The surface covered by this nanobody lay across two helices and a neighbouring strand of YoeB, a putative mRNA interferase from Bacteroidota. It combined hydrophobic side chains with both acidic and basic ones.

Target sequence: MGRYSVTVTDKAKKDLSYLHKSGGKSLLKRIERIFEELGENPYSGIGKPEQLKNNLAGLWSRRIDKKHRLVYQIIEQTVTVVVIAARGHYDDK

Starting nanobody: EVQLVESGGGLVQPGGSLRLSCAASGFTDDLLFMSWVRQAPGKGLEWIGRIFYYTGPKYNPSLKSLVTISRDNSKNTLYLQMNSLRAEDTATYYCAKSFVGAGSSDALRGLDYWGQGTTVTVSS

A model of the two together, with the target as the first chain:
Amino acid sequence: MGRYSVTVTDKAKKDLSYLHKSGGKSLLKRIERIFEELGENPYSGIGKPEQLKNNLAGLWSRRIDKKHRLVYQIIEQTVTVVVIAARGHYDDK
Amino acid sequence: EVQLVESGGGLVQPGGSLRLSCAASGFTDDLLFMSWVRQAPGKGLEWIGRIFYYTGPKYNPSLKSLVTISRDNSKNTLYLQMNSLRAEDTATYYCAKSFVGAGSSDALRGLDYWGQGTTVTVSS
Repeated sequence: MGRYSVTVTDKAKKDLSYLHKSGGKSLLKRIERIFEELGENPYSGIGKPEQLKNNLAGLWSRRIDKKHRLVYQIIEQTVTVVVIAARGHYDDK
Repeated sequence: EVQLVESGGGLVQPGGSLRLSCAASGFTDDLLFMSWVRQAPGKGLEWIGRIFYYTGPKYNPSLKSLVTISRDNSKNTLYLQMNSLRAEDTATYYCAKSFVGAGSSDALRGLDYWGQGTTVTVSS
């Protein structure tokens, strides 16, 4: 497994900026750890990495805390993780 | 084209202070992890520290009292503030893009794009 490039969409930047302003220190440390893991191995790590279903199929999710999840796409062709959102509960029906 | 450009190096007297800058341009990713690395003449690479966009810097423990890393996200510019400089701080200083936040020994392995470096000479 090679190392992954990690990029962040404009939506995810806004989400993360919000969490930075409103979140406690443990939330911010967890976010940093997840980003480190995305670069090393996006398929495993903290926050129960799992694939989303239905209209979000092909995307991955990790829990940041009780209220928030990080949503990302793994693009193997370019060895890239694209972080799409960092927001509240996802409904993946 | 993508570029990391260090600046602010030069000759400084012992005990002096210096702030280095690293301007990033042309990147399509967000440069979430950026590092400073230095190489003294005749020595190996020494990782100084890393900054994560959202939580701030981590430092090589042996250097953390000597340096401060900061970042202006609106300008995609990384800074290295150095105080109480000594002759042993003479080195070429590089900024680098990182995709990992590993500790000092592992951080050198995660650096996938480097600037050309700026030279700091501490001499009276």

Every structure and binding effect described here was computed, and none was measured. Residues are numbered sequentially along each chain, without an antibody numbering scheme. Each mutant was made from, and compared with, the best design so far, called the reference.

In the starting model, CDR1 placed Asp30 against target Lys13, with Leu32 and Phe33 against target Phe35. CDR2 laid Phe52 and Tyr54 on the helices, while its Arg50 and Lys58 paired with target Glu32 and Glu36. CDR3 reached target Arg3 through Phe99.

The predicted interface of the first mutant, F52R+K58H, was worse than that of the reference. Binder Phe52 had rested on target Ile31, Glu32 and Phe35, and Lys58 had formed salt bridges to both glutamates. The mutant could not be placed reliably, so its contacts were unknown. Putting a charge on a largely hydrophobic patch and replacing lysine with a shorter, mostly neutral histidine could each have contributed.

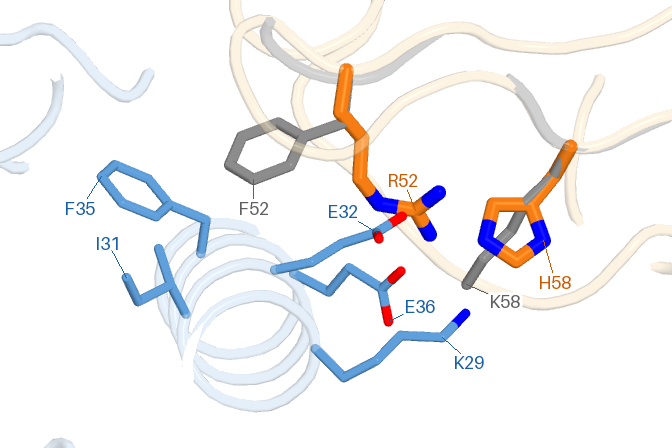
F52R+K58H is laid onto the reference pose near target Ile31, Glu32, Phe35 and Glu36, with old side chains gray, new ones orange and target residues blue. In every panel, a dashed line is a polar contact in that particular model; the text goes by what most predictions agree on, which may be fewer bonds.

Once D29I+G101N was introduced, the nanobody became a weaker predicted binder. Asp29 in CDR1 had only grazed target Thr7, as Gly101 in CDR3 had target Glu36. No dependable binding geometry emerged, and such light contacts did little to explain the loss, although replacing glycine can restrict a loop's shape.

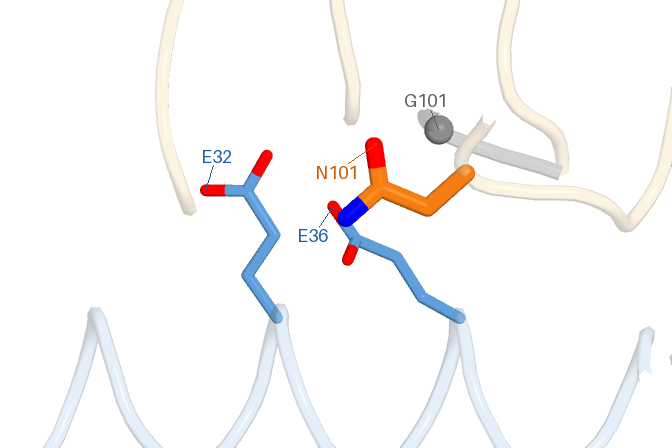
G101N is overlaid on the reference pose beside target Glu32 and Glu36.

F99I kept predicted affinity at about the level of the reference. The CDR3 ring had lain against target Arg3, whereas isoleucine made no lasting contact. That packing therefore seemed dispensable, but with no gain the reference stayed unchanged.

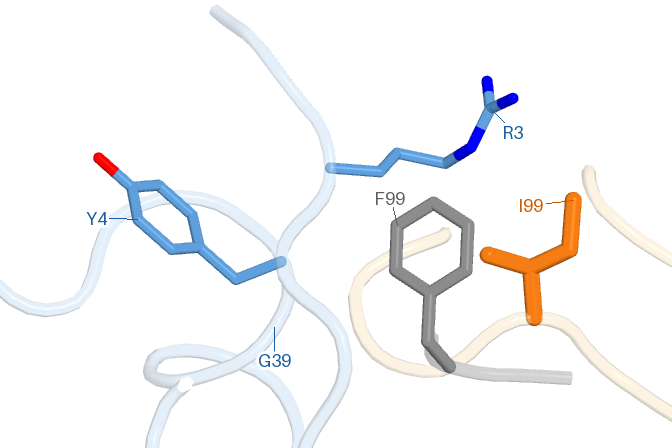
F99I is shown with target Arg3, Tyr4 and Gly39.

R50N+Y54R, both in CDR2, weakened computed affinity. Arg50 had formed salt bridges to target Glu32 and Glu36, which neutral asparagine cannot do. Tyr54 had leaned on target Leu16 and made a backbone hydrogen bond to target His20, and arginine would bring positive charge close to target Lys13. Either mutation might explain why the mutant found no convincing placement.

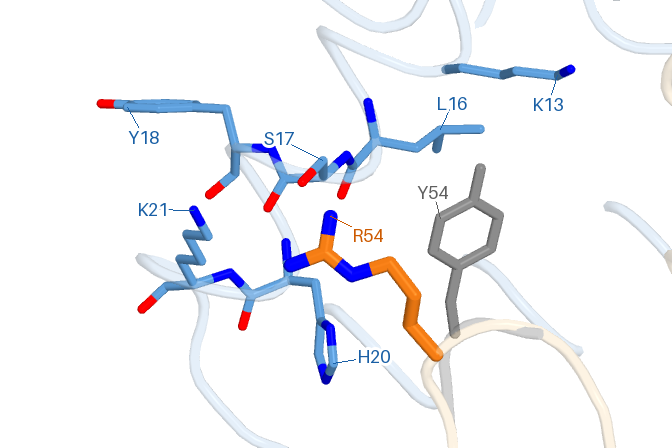
Y54R is laid onto the reference pose among target Lys13, Leu16, His20 and Lys21.

For T55K+K58N, the modelled interface fell below that of the reference. Both CDR2 residues had engaged target Glu32, Thr55 by a hydrogen bond and Lys58 by a salt bridge, and Thr55 had also touched target Leu28. The new pose was uncertain, but a lysine at 55 apparently could not stand in for the one at 58. Salt bridges depend on where a charge sits.

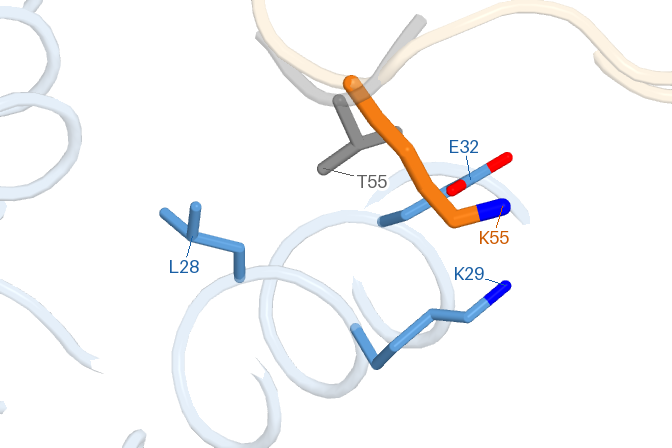
T55K is superimposed on the reference pose near target Leu28, Lys29 and Glu32.

With D30S, the nanobody was expected to bind about as tightly as before. Asp30 in CDR1 had packed against target Val8 and Lys13 and paired with the lysine's charge, while serine merely brushed target Val6, Thr7 and Val8. The salt bridge seemed to add little, as often happens where water competes for both partners.

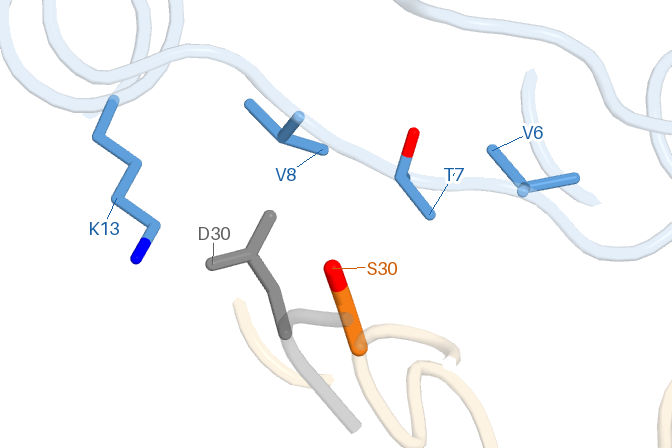
D30S is shown beside target Val6, Thr7, Val8 and Lys13.

Relative to the reference, G101A+R109Y lowered predicted affinity. In CDR3, Gly101 had scarcely reached target Glu36, and Arg109 had no regular partner. The mutant gave no trustworthy pose, and lost contacts did not explain the result. Both mutants that replaced Gly101 had fared worse, suggesting a need for glycine's small size or flexibility, though neither changed it alone.

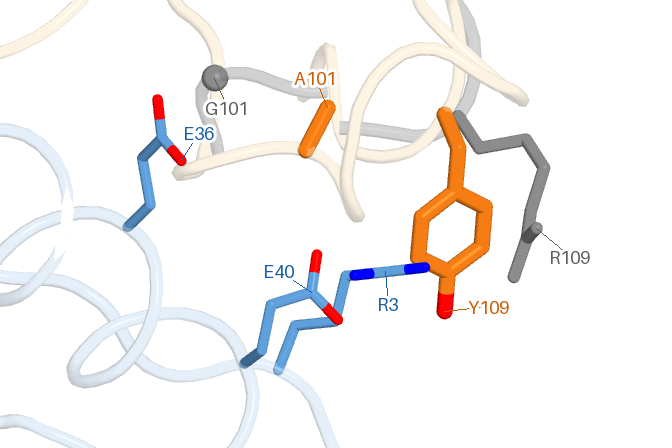
G101A+R109Y is laid onto the reference pose with target Arg3, Glu36 and Glu40.

The triple mutation F33D+Y54Q+T55V weakened modelled binding. Phe33 in CDR1 had covered target Glu32, Phe35 and Glu36, so aspartate would remove a broad ring and set a negative charge beside two others. In CDR2, glutamine removed the ring on target Leu16, and valine lacked threonine's hydroxyl for bonding to target Glu32. The mutant's position was unresolved, and these possible costs could not be separated.

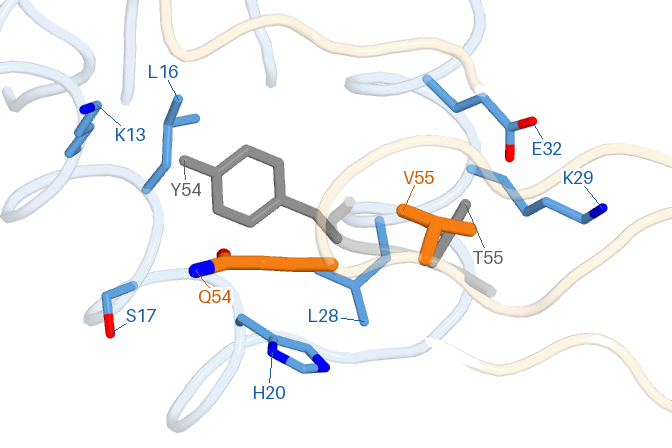
Y54Q+T55V is overlaid on the reference pose near target Leu16, His20, Leu28 and Glu32.

The predicted interface for Y54N was roughly equal to that of the reference. Asparagine gave up the tyrosine's contacts with target Leu16 and His20 and only skimmed target Leu28, while the whole binder shifted. Binder Leu32, Tyr53 and Phe99 gained packing on target Leu16, His20 and Val8, respectively. In exchange, Phe33 left target Glu36, Phe52 left target Phe35, and Arg50 lost its bridge to target Glu32. The level result probably reflected compensation across the interface.

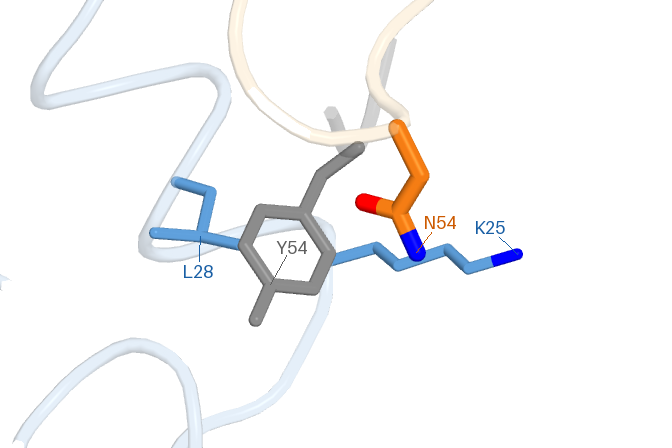
Y54N is shown near target Lys25 and Leu28, with the old binder laid onto the new pose.

After F52V+T55A, the nanobody was predicted to bind more weakly. Both mutations shrank CDR2 side chains facing the same helix. Valine would cover less of target Ile31 and Phe35 than phenylalanine had, and alanine could not keep the side-chain hydrogen bond to target Glu32. With no reliable model of the complex, poorer packing remained an inference.

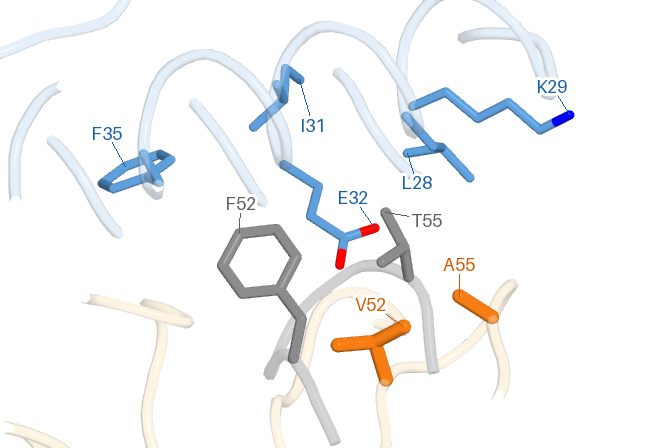
F52V+T55A is shown with target Leu28, Ile31, Glu32 and Phe35.

Against the same baseline, F52L+K58V+F99I reduced computed affinity. The bound arrangement was unclear, but F99I alone had been neutral, which pointed toward the two CDR2 mutations. Leucine kept position 52 hydrophobic without offering a flat ring to target Phe35, and valine at 58 could pair with neither target glutamate.

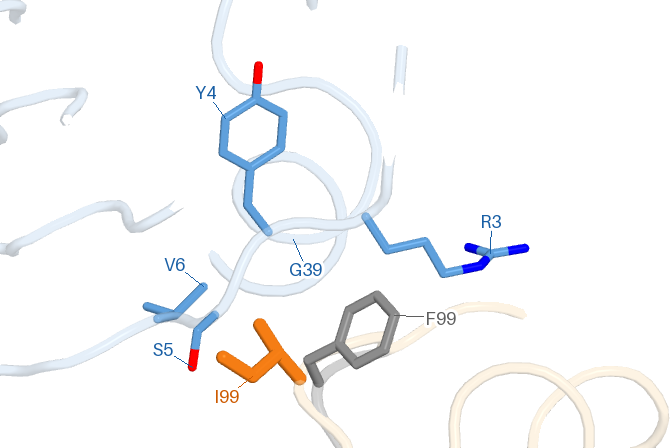
F99I is laid onto the reference pose near target Arg3, Tyr4, Val6 and Gly39.

F52L+Y54K+V100D weakened predicted affinity. It removed two CDR2 rings from the target helices and put an acid in CDR3 where Val100 had lightly touched target Glu40. Lost hydrophobic packing and charge repulsion were both plausible, though the mutant settled into no clear pose that could support either.

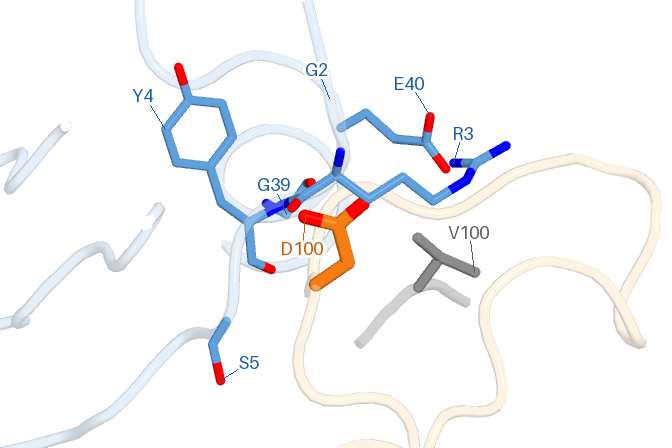
V100D is superimposed on the reference pose near target Arg3, Tyr4, Gly39 and Glu40.

For D30V+F52N, the computed interface was about as good as the reference's. The nanobody, however, sat differently. Val30 lay against target Ser17 and His20 instead of Val8 and Lys13. Asn52 kept contact with target Glu32 and hydrogen-bonded to target Glu36, leaving the hydrophobic patch. A polar residue at 52 was thus tolerated in another binding mode, which said little about its fit in the original one. The starting design remained the reference.

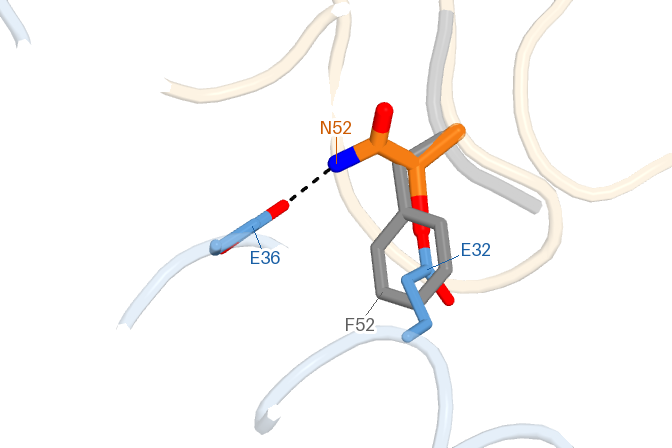
F52N is shown with target Glu32 and Glu36, with the old binder laid onto the new pose.

Once T55G+R109S was introduced, the nanobody became a tighter predicted binder, and this mutant became the reference. Gly55 gave up threonine's contacts with target Leu28 and Glu32 and just brushed target His20. Ser109 grazed target Met1, where arginine had made no stable contact, and binder Phe99 came off target Arg3. These contacts did not explain the gain. Glycine may have allowed a CDR2 backbone shape less accessible to threonine, lysine, valine or alanine, but its effect was not separated from that of R109S.

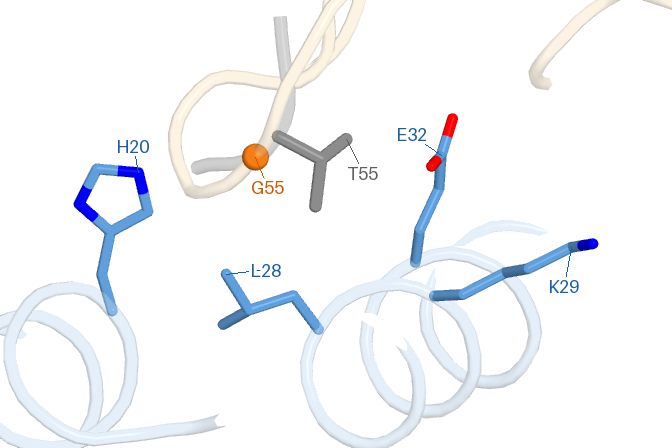
T55G is shown among target His20, Leu28, Lys29 and Glu32.

With this new reference as the baseline, Y54F raised predicted affinity and was carried forward. Tyr54 had by now been packing only on target Leu16, whereas phenylalanine reached target Val8 and Lys13 as well. Binder Phe99 also returned to target Arg3. As a single mutation, Y54F could take the credit. Removing the hydroxyl, which is costly to bury without a partner, probably let the ring settle further among the hydrophobic side chains and the lysine's carbon chain.

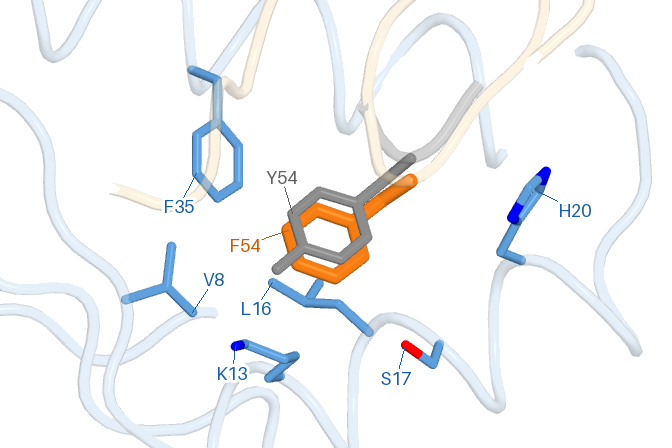
Y54F is shown with target Val8, Lys13, Leu16 and Phe35.

G56A+F99I+S109R improved computed affinity, and all three mutations were kept. In CDR2, Ala56 touched target Glu32 as lightly as glycine had. In CDR3, Ile99 traded the ring's packing on target Arg3 and Tyr4 for a glancing contact with target Gly2, and the restored Arg109 skimmed target Met1, where serine no longer had a steady partner. Binder Gly101 gained a backbone hydrogen bond to target Glu36, while Lys58 lost its bridge to that residue. A small rearrangement of the loops may have helped, but no one mutation could be credited, and F99I alone had been neutral in the starting design.

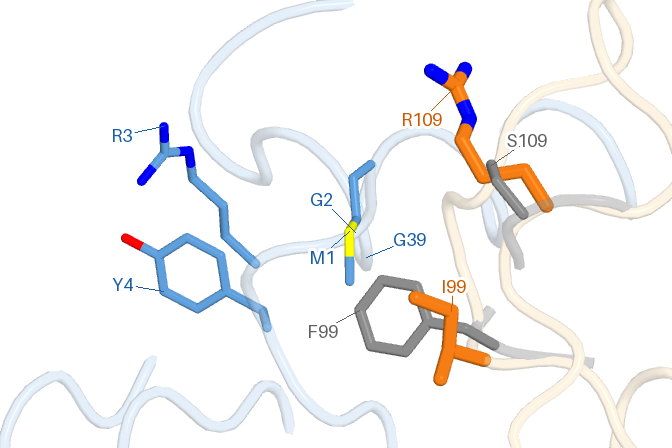
F99I+S109R is shown near target Met1, Gly2, Arg3 and Tyr4.

This last mutant was the best overall, differing from the start by Y54F+T55G+G56A+F99I. Its predicted binding was far better than the starting design's, and its interface was modelled with moderate confidence.

Final nanobody: EVQLVESGGGLVQPGGSLRLSCAASGFTDDLLFMSWVRQAPGKGLEWIGRIFYFGAPKYNPSLKSLVTISRDNSKNTLYLQMNSLRAEDTATYYCAKSIVGAGSSDALRGLDYWGQGTTVTVSS

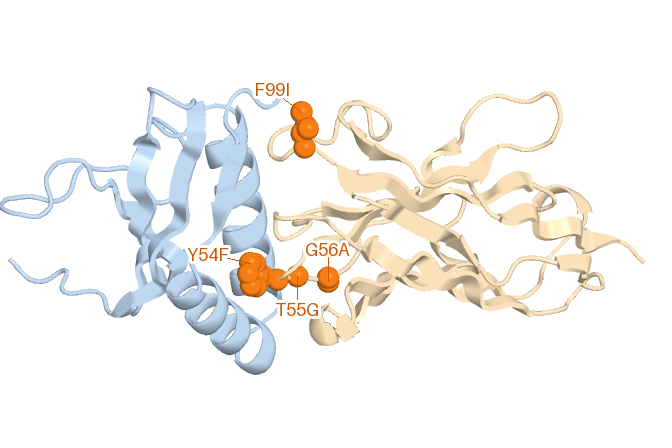
The whole final complex is shown with the target pale blue, the binder pale orange and the side chains that differ from the start as orange spheres.

Overall, the predictions favored a hydrophobic centre on the binder: Phe52 on target Ile31 and Phe35, Phe54 on target Val8, Lys13 and Leu16, and Leu32 on target Val6, Val8 and Phe35. The preference for phenylalanine over tyrosine at 54 was the only gain isolated by a single mutation. Beside this centre, target Glu32 and Glu36 were best met by the Phe33 ring and by positive charge, with Arg50 bridging both and Lys58 bridging Glu32. The favored loops had glycine at 55 and 101, a small residue at 56, and Val100 against target Val6 and Gly39, while binder positions 30 and 99 were more forgiving.

The predictions argued against acids near the target's glutamates, positive charges at 52 or 54, smaller aliphatic residues at 52, side chains at 101, and loss of the charge at 50 or 58. Each of those cautions rested on combined mutations, so none was established for a position on its own.